Fitting a nanobody to a Bartonella DUF4926 protein

A surface that mixes acidic side chains, nonpolar patches and exposed strand backbone poses a chemical problem: a binder must cover the greasy parts without leaving polar groups stripped of water and unpaired. The target here, a DUF4926 domain-containing protein from an unclassified Bartonella, presents such a site.

Target sequence: MKYKLFDIVVVLEDLETENLQKGERGTIIEIFSNPCIAYEVEFIDDRGVTFKQIPLLPTQISPWSSD

Starting nanobody (VHH): QVQLVESGGGLVQAGGSLRLSCAASGRTSSISRMGWFRQAPGKEREFVAAIDWALGFTYYADSVKGRFTISRDNAKNTVYLQMNSLKPEDTAVYYCAAQVDFRRPYAAEDYDYWGQGTQVTVSS

This is the structural model for those sequences.
Amino acid sequence: MKYKLFDIVVVLEDLETENLQKGERGTIIEIFSNPCIAYEVEFIDDRGVTFKQIPLLPTQISPWSSD
Amino acid sequence: QVQLVESGGGLVQAGGSLRLSCAASGRTSSISRMGWFRQAPGKEREFVAAIDWALGFTYYADSVKGRFTISRDNAKNTVYLQMNSLKPEDTAVYYCAAQVDFRRPYAAEDYDYWGQGTQVTVSS
């Protein structure tokens, strides 16, 4: 597994059909292995409310760097 | 814009099996996720299962995990709920629901379209 539960990740490229922009930061809250490896990523707004919770492929995300 | 019609409910003995179907029509290309919820008399509507439309990742309530299986047939715009090892506690009206955006799969308030429900009764 490239990522683990509760890792912070960022969206690598705009996902226009999903209204997600490159650079959006989310938290992995579930890991899928069937039918393929994917990560359930939760995105919250500035009020702490989930506005998207979506399975993303490893190729659609990268580790978030606080640098 | 999306219509959902459930079928397959009925009366079944404890330990038995039942398969629910939910046929979607209308603007079905907008659906991101479909799910099943249930409501027993005097209780709040509770999440049962959900499936992502495109890749088929599945989500289950703990109370049904291992006993129920959600699946889909994209060609027929239909989702199914196979319910095995049924218990009297599974007695409820089962509702099909559809989510346009990917939001929380377990939260009823995050689903946009609802069916009319189908009764499932499990006798001891």

All structures are predicted, and every change in binding is computed from them rather than measured. Numbering runs sequentially along each chain, not by an antibody scheme.

At the start, binder Arg33 in CDR1 forms a salt bridge with target Glu40 and a hydrogen bond to the backbone of target Gln53. Binder Phe57 and Tyr59 in CDR2 lie against target Phe32, while CDR3 meets the stretch from target Thr50 to Pro55. Each mutant is made from, and compared with, the template, meaning the best design so far. All edits are in the binder.

1. Problem: What does S32A+R103H, spanning CDR1 and CDR3, do? Solution: Computed binding goes down. Binder His103 gains a hydrogen bond to the backbone of target Thr50 and rests against target Phe51, but Ala32 loses a faint contact with target Glu18, and binder Phe57 leaves target Cys36. Neither edit can be blamed alone.

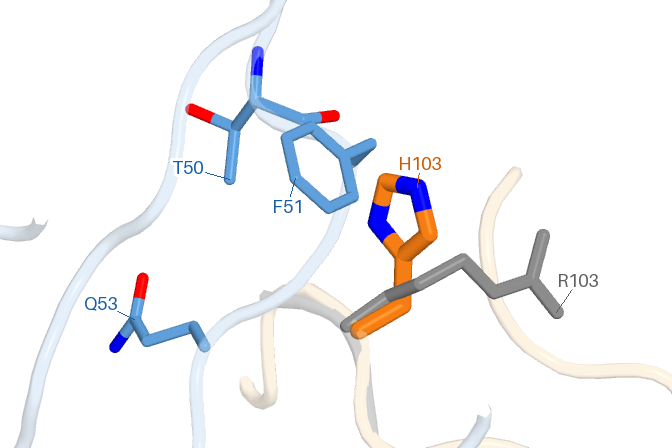
R103H beside target Thr50, Phe51 and Gln53, with the old side chain gray, the new one orange and target residues blue. Each close-up shows one of several predicted models, with close polar atoms joined by dashes; the description keeps to bonds found in a majority of the models.

2. Problem: How does D101N+F102H+P105A, all in CDR3, fare? Solution: Predicted affinity is higher, and this mutant becomes the template. Binder His102 keeps the backbone pairing with target Gln53 and hydrogen-bonds to target Glu18, which phenylalanine only leaned against. Binder Asn101 has no lasting contact, and Ala105 just grazes target Gln53. A polar ring and less negative charge plausibly suit this acidic site, though the edits are not separated.

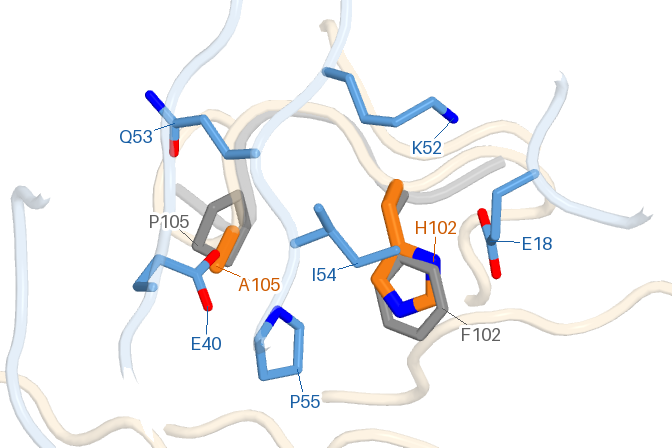
F102H and P105A with target Glu18, Glu40, Gln53 and Ile54.

3. Problem: What follows from Y106R in CDR3? Solution: Computed binding goes up, and the edit joins the template. Binder Tyr106 offers target Glu30 a neutral hydrogen bond, whereas arginine forms a salt bridge. That charge pairing is the likely source of the gain.

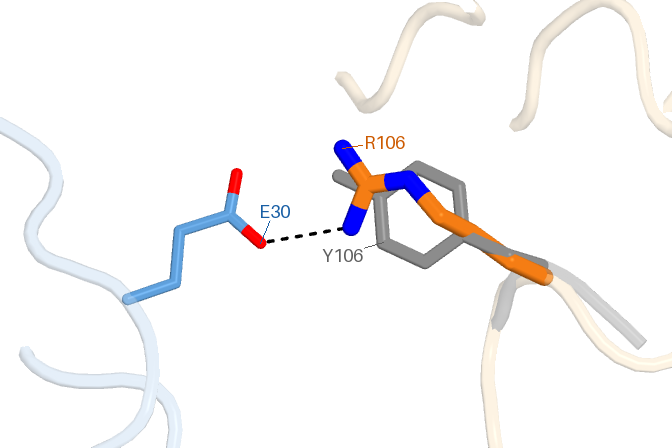
Y106R with target Glu30.

4. Problem: What is the effect of R103T+R104H in CDR3? Solution: Predicted affinity is lower. Binder His104 still meets target Thr50 and now hydrogen-bonds to target Gln53, while Thr103, like the arginine it replaces, hardly reaches the target. Giving up two positive charges near an acidic surface may outweigh the new bond.

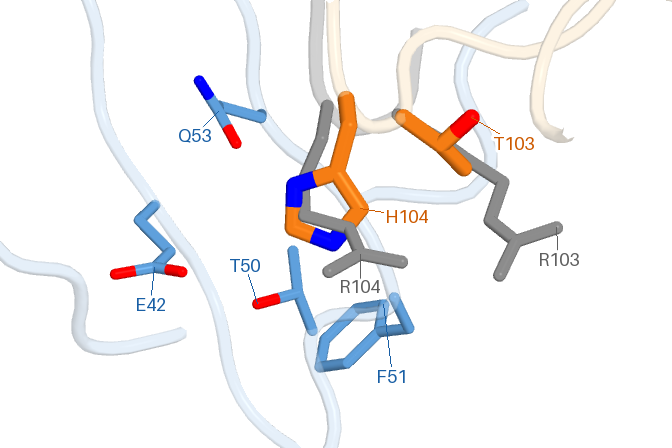
R103T and R104H near target Glu42, Thr50, Phe51 and Gln53.

5. Problem: What happens with R33H+L55F+R104N, one edit in each CDR? Solution: Computed binding goes down sharply. Binder His33 loses both the salt bridge to target Glu40 and the bond to the target Gln53 backbone. Phe55, like leucine, only brushes target Pro35, and Asn104 lets go of target Thr50. The lost salt bridge is the main suspect.

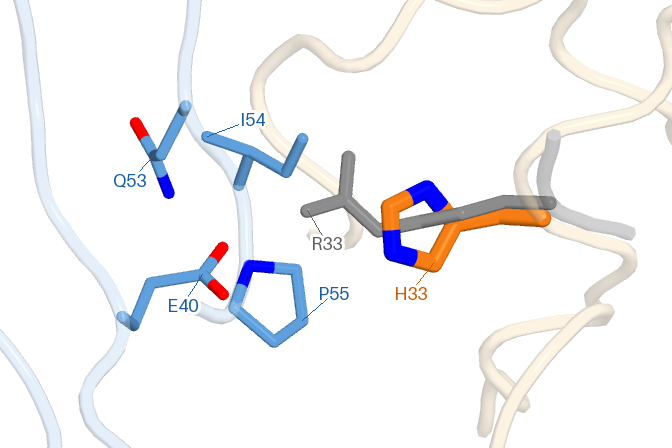
R33H with target Glu40, Gln53, Ile54 and Pro55.

6. Problem: What does R33H do alone? Solution: Predicted affinity is far lower, and the nanobody can no longer be placed reliably. This edit is enough for a large loss, probably because short, mostly neutral histidine cannot link target Glu40 and Gln53 as arginine does.

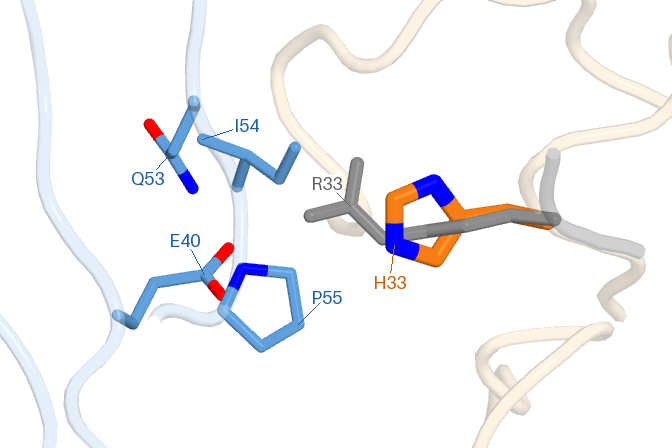
The single edit R33H near target Glu40 and Gln53.

7. Problem: How does H102G in CDR3 compare with the template? Solution: Computed binding goes down. Glycine retains the backbone bond to target Gln53 but gives up the contacts with target Glu18 and Ile54, so the side chain appears to matter. New contacts from binder Leu55 and Asn101 do not compensate.

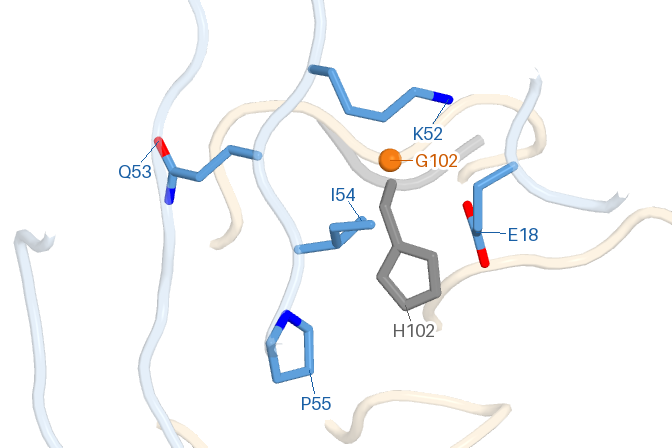
H102G with target Glu18, Gln53 and Ile54.

8. Problem: What comes of R103K in CDR3? Solution: Predicted affinity is essentially unchanged, and the template keeps arginine. Both side chains only skim target Phe51 and Gln53, suggesting that either long, positive residue serves here.

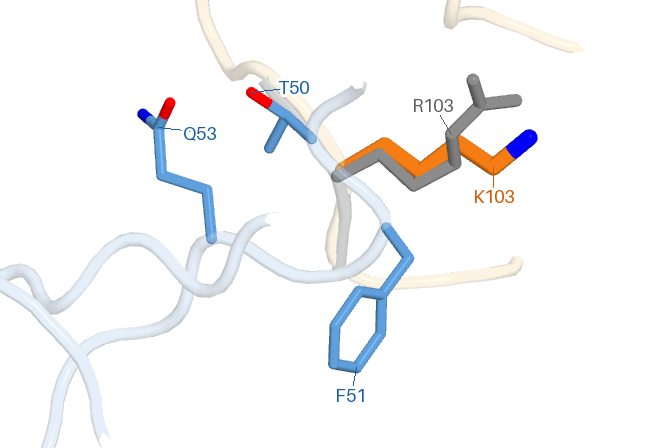
R103K alongside target Thr50, Phe51 and Gln53.

9. Problem: Where does A54P+L55M in CDR2 lead? Solution: Computed binding goes up, and both edits enter the template. Binder Met55 settles against target Pro35, which leucine scarcely reaches. Binder Pro54 makes no lasting contact but may stiffen the loop. Either edit could be responsible.

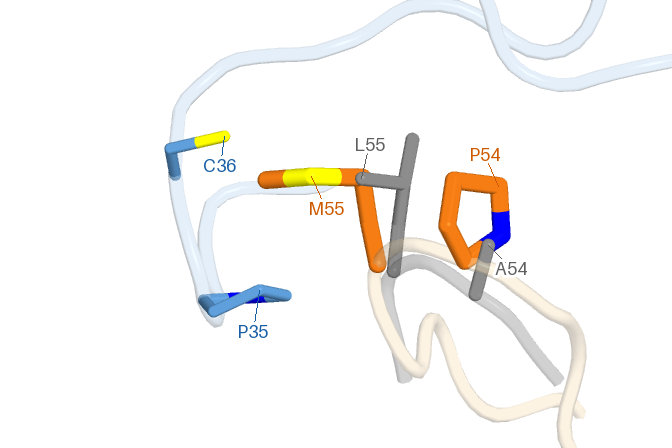
A54P and L55M near target Pro35 and Cys36.

10. Problem: How does G56I+F57L+H102T, across CDR2 and CDR3, turn out? Solution: Predicted affinity is much lower, with no dependable model of the complex. In the template, binder Phe57 covers target Phe32, Asn34, Pro35, Cys36, Ala38 and Pro55. Leucine may fill that patch poorly, isoleucine may strain the loop, and threonine may fall short of target Glu18, but none of these explanations is isolated.

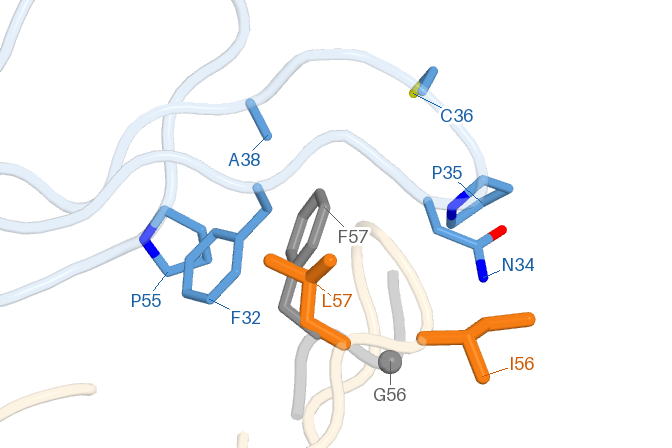
G56I and F57L with target Phe32, Asn34, Pro35, Cys36, Ala38 and Pro55.

11. Problem: What results from M34I+R103F, in CDR1 and CDR3? Solution: Computed binding goes down. Binder position 34 has no stable target contact either way. Phe103 lies against target Phe51, and binder Tyr59 gains contact with target Glu30, so the contacts alone do not explain the loss.

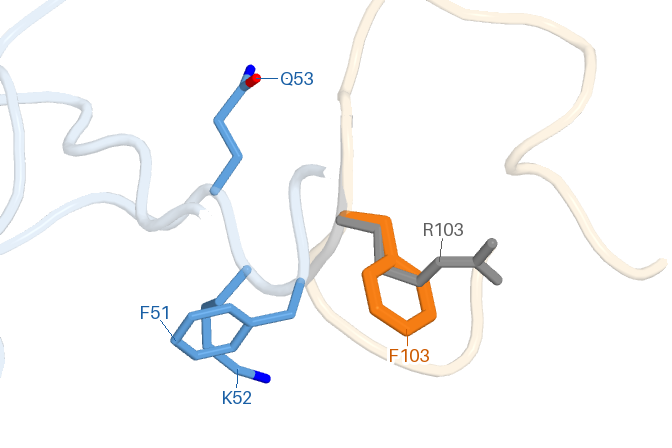
R103F with target Phe51, Lys52 and Gln53.

12. Problem: What about S32K+R103F, in the same loops? Solution: Predicted affinity is lower. Binder Lys32 gains a salt bridge with target Glu18 and Phe103 again meets target Phe51, but binder Met55 slips off target Pro35. The new salt bridge does not rescue the pair, and its value alone is unknown.

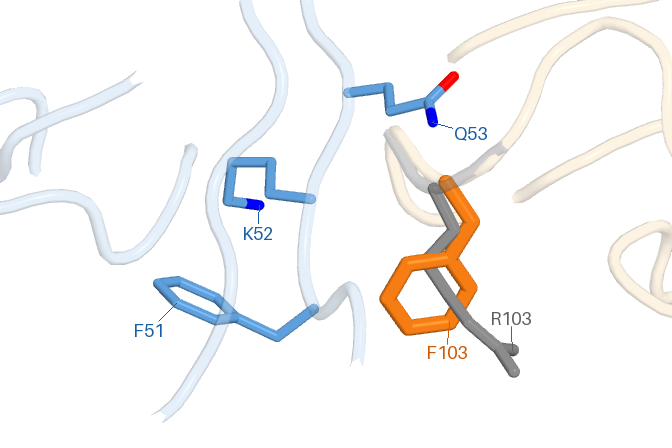
R103F in this mutant, beside target Phe51, Lys52 and Gln53.

13. Problem: What does A105K in CDR3 change? Solution: Computed binding goes down steeply. Where alanine makes only glancing contact, lysine forms a salt bridge with target Glu40, already the partner of binder Arg33. Meanwhile binder His102 loses its backbone bond to target Gln53, Arg106 loses its salt bridge to target Glu30, and binder Asp52 sits near the like charge of target Glu40. Making room for lysine seems to displace CDR3.

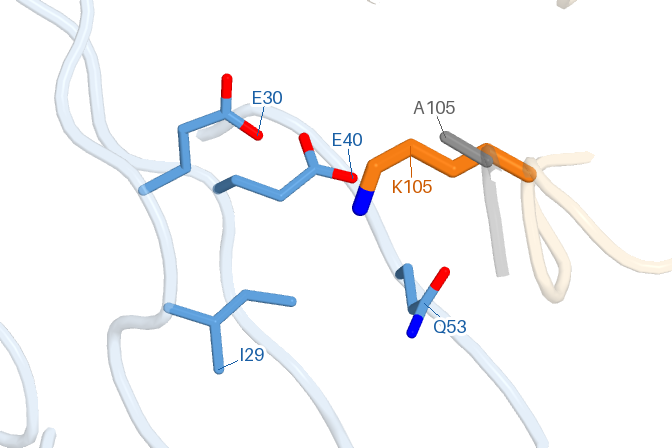
A105K among target Ile29, Glu30, Glu40 and Gln53.

14. Problem: How does M55D+Y59P+R106N, in CDR2 and CDR3, perform? Solution: Predicted affinity is far lower, and no trustworthy binding arrangement emerges. The edits remove the methionine at target Pro35, the tyrosine that touches target Phe32 and hydrogen-bonds to target Glu40, and the arginine paired with target Glu30. Any of these losses could contribute, as could the added negative charge.

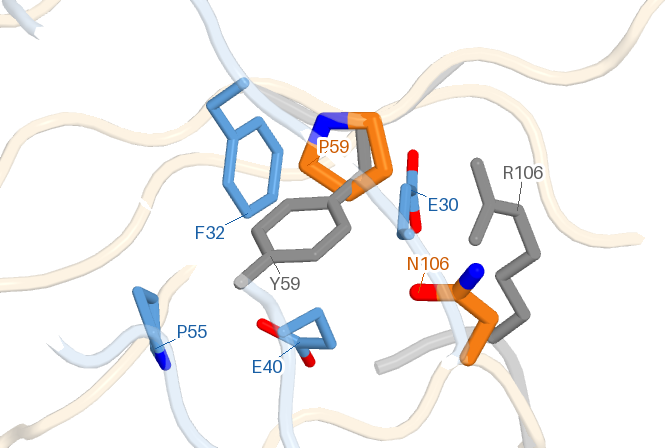
Y59P and R106N, laid onto the template's pose, with target Glu30, Phe32, Glu40 and Pro55.

15. Problem: What is the outcome of R104Y+A105S+R106K in CDR3? Solution: Computed binding goes down a long way. Binder Tyr104 contacts target Thr50 and Gln53, and Ser105 stays marginal, but Lys106 fails to hold target Glu30. New backbone hydrogen bonds from binder His102 do not make up the difference. Arginine's reach and forked tip may matter at 106, although the other edits cloud that reading.

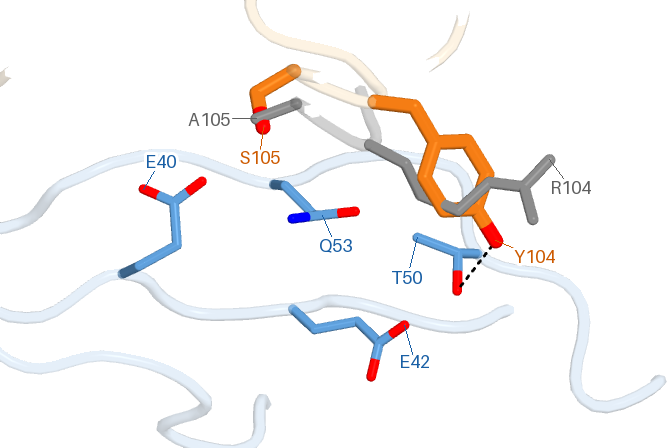
R104Y and A105S with target Glu40, Glu42, Thr50 and Gln53.

16. Problem: What does R103F do by itself? Solution: Predicted affinity is lower, despite closer contact with target Phe51. Lysine is tolerated here, while every mutant carrying histidine, threonine or phenylalanine loses ground. Positive charge at binder position 103 therefore seems more useful than packing, perhaps through longer-range attraction to the acidic target.

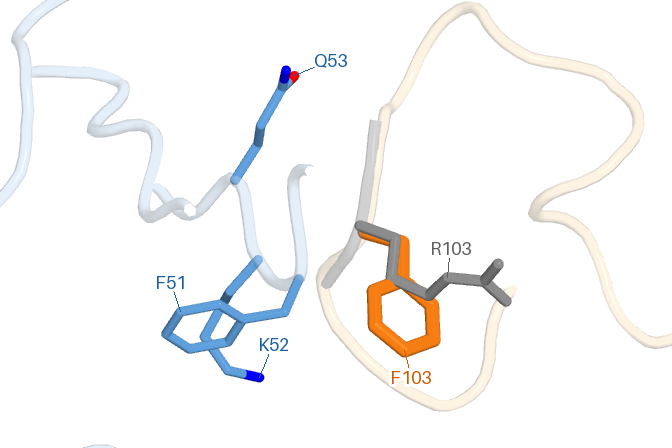
The single edit R103F near target Phe51, Lys52 and Gln53.

The best design is mutant 9, which carries A54P+L55M+D101N+F102H+P105A+Y106R. Its predicted affinity is far higher than that of the start, and its interface is modelled with confidence.

Final sequence: QVQLVESGGGLVQAGGSLRLSCAASGRTSSISRMGWFRQAPGKEREFVAAIDWPMGFTYYADSVKGRFTISRDNAKNTVYLQMNSLKPEDTAVYYCAAQVNHRRARAAEDYDYWGQGTQVTVSS

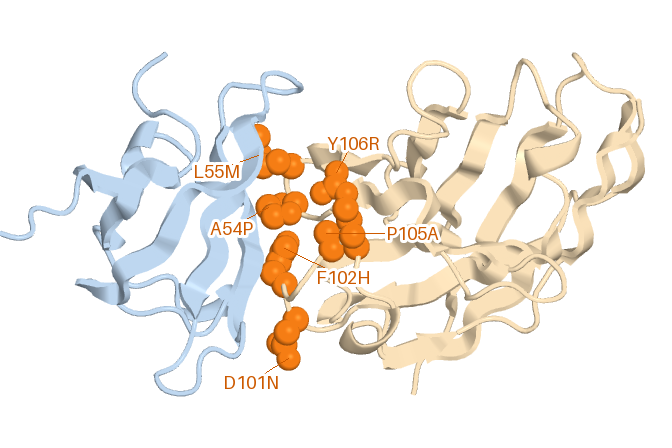
The final complex, with the target pale blue, the binder pale orange and side chains that differ from the start as orange spheres.

The predictions favor a binder that gives the target's glutamates well-fitted partners: Arg33 and Tyr59 for target Glu40, Arg106 for target Glu30, and His102 for target Glu18, with its backbone paired to target Gln53. For nonpolar cover they favor the broad ring of binder Phe57 across the patch around target Phe32, and flexible Met55, alongside Pro54, against target Pro35. In CDR3 they prefer a positive residue at 103, retain Arg104 against target Thr50, and accommodate a small alanine at 105. They disfavor histidine at binder position 33, stripping the side chain from 102, crowding 105 with lysine, and trading positive charge or established bonds for extra contacts.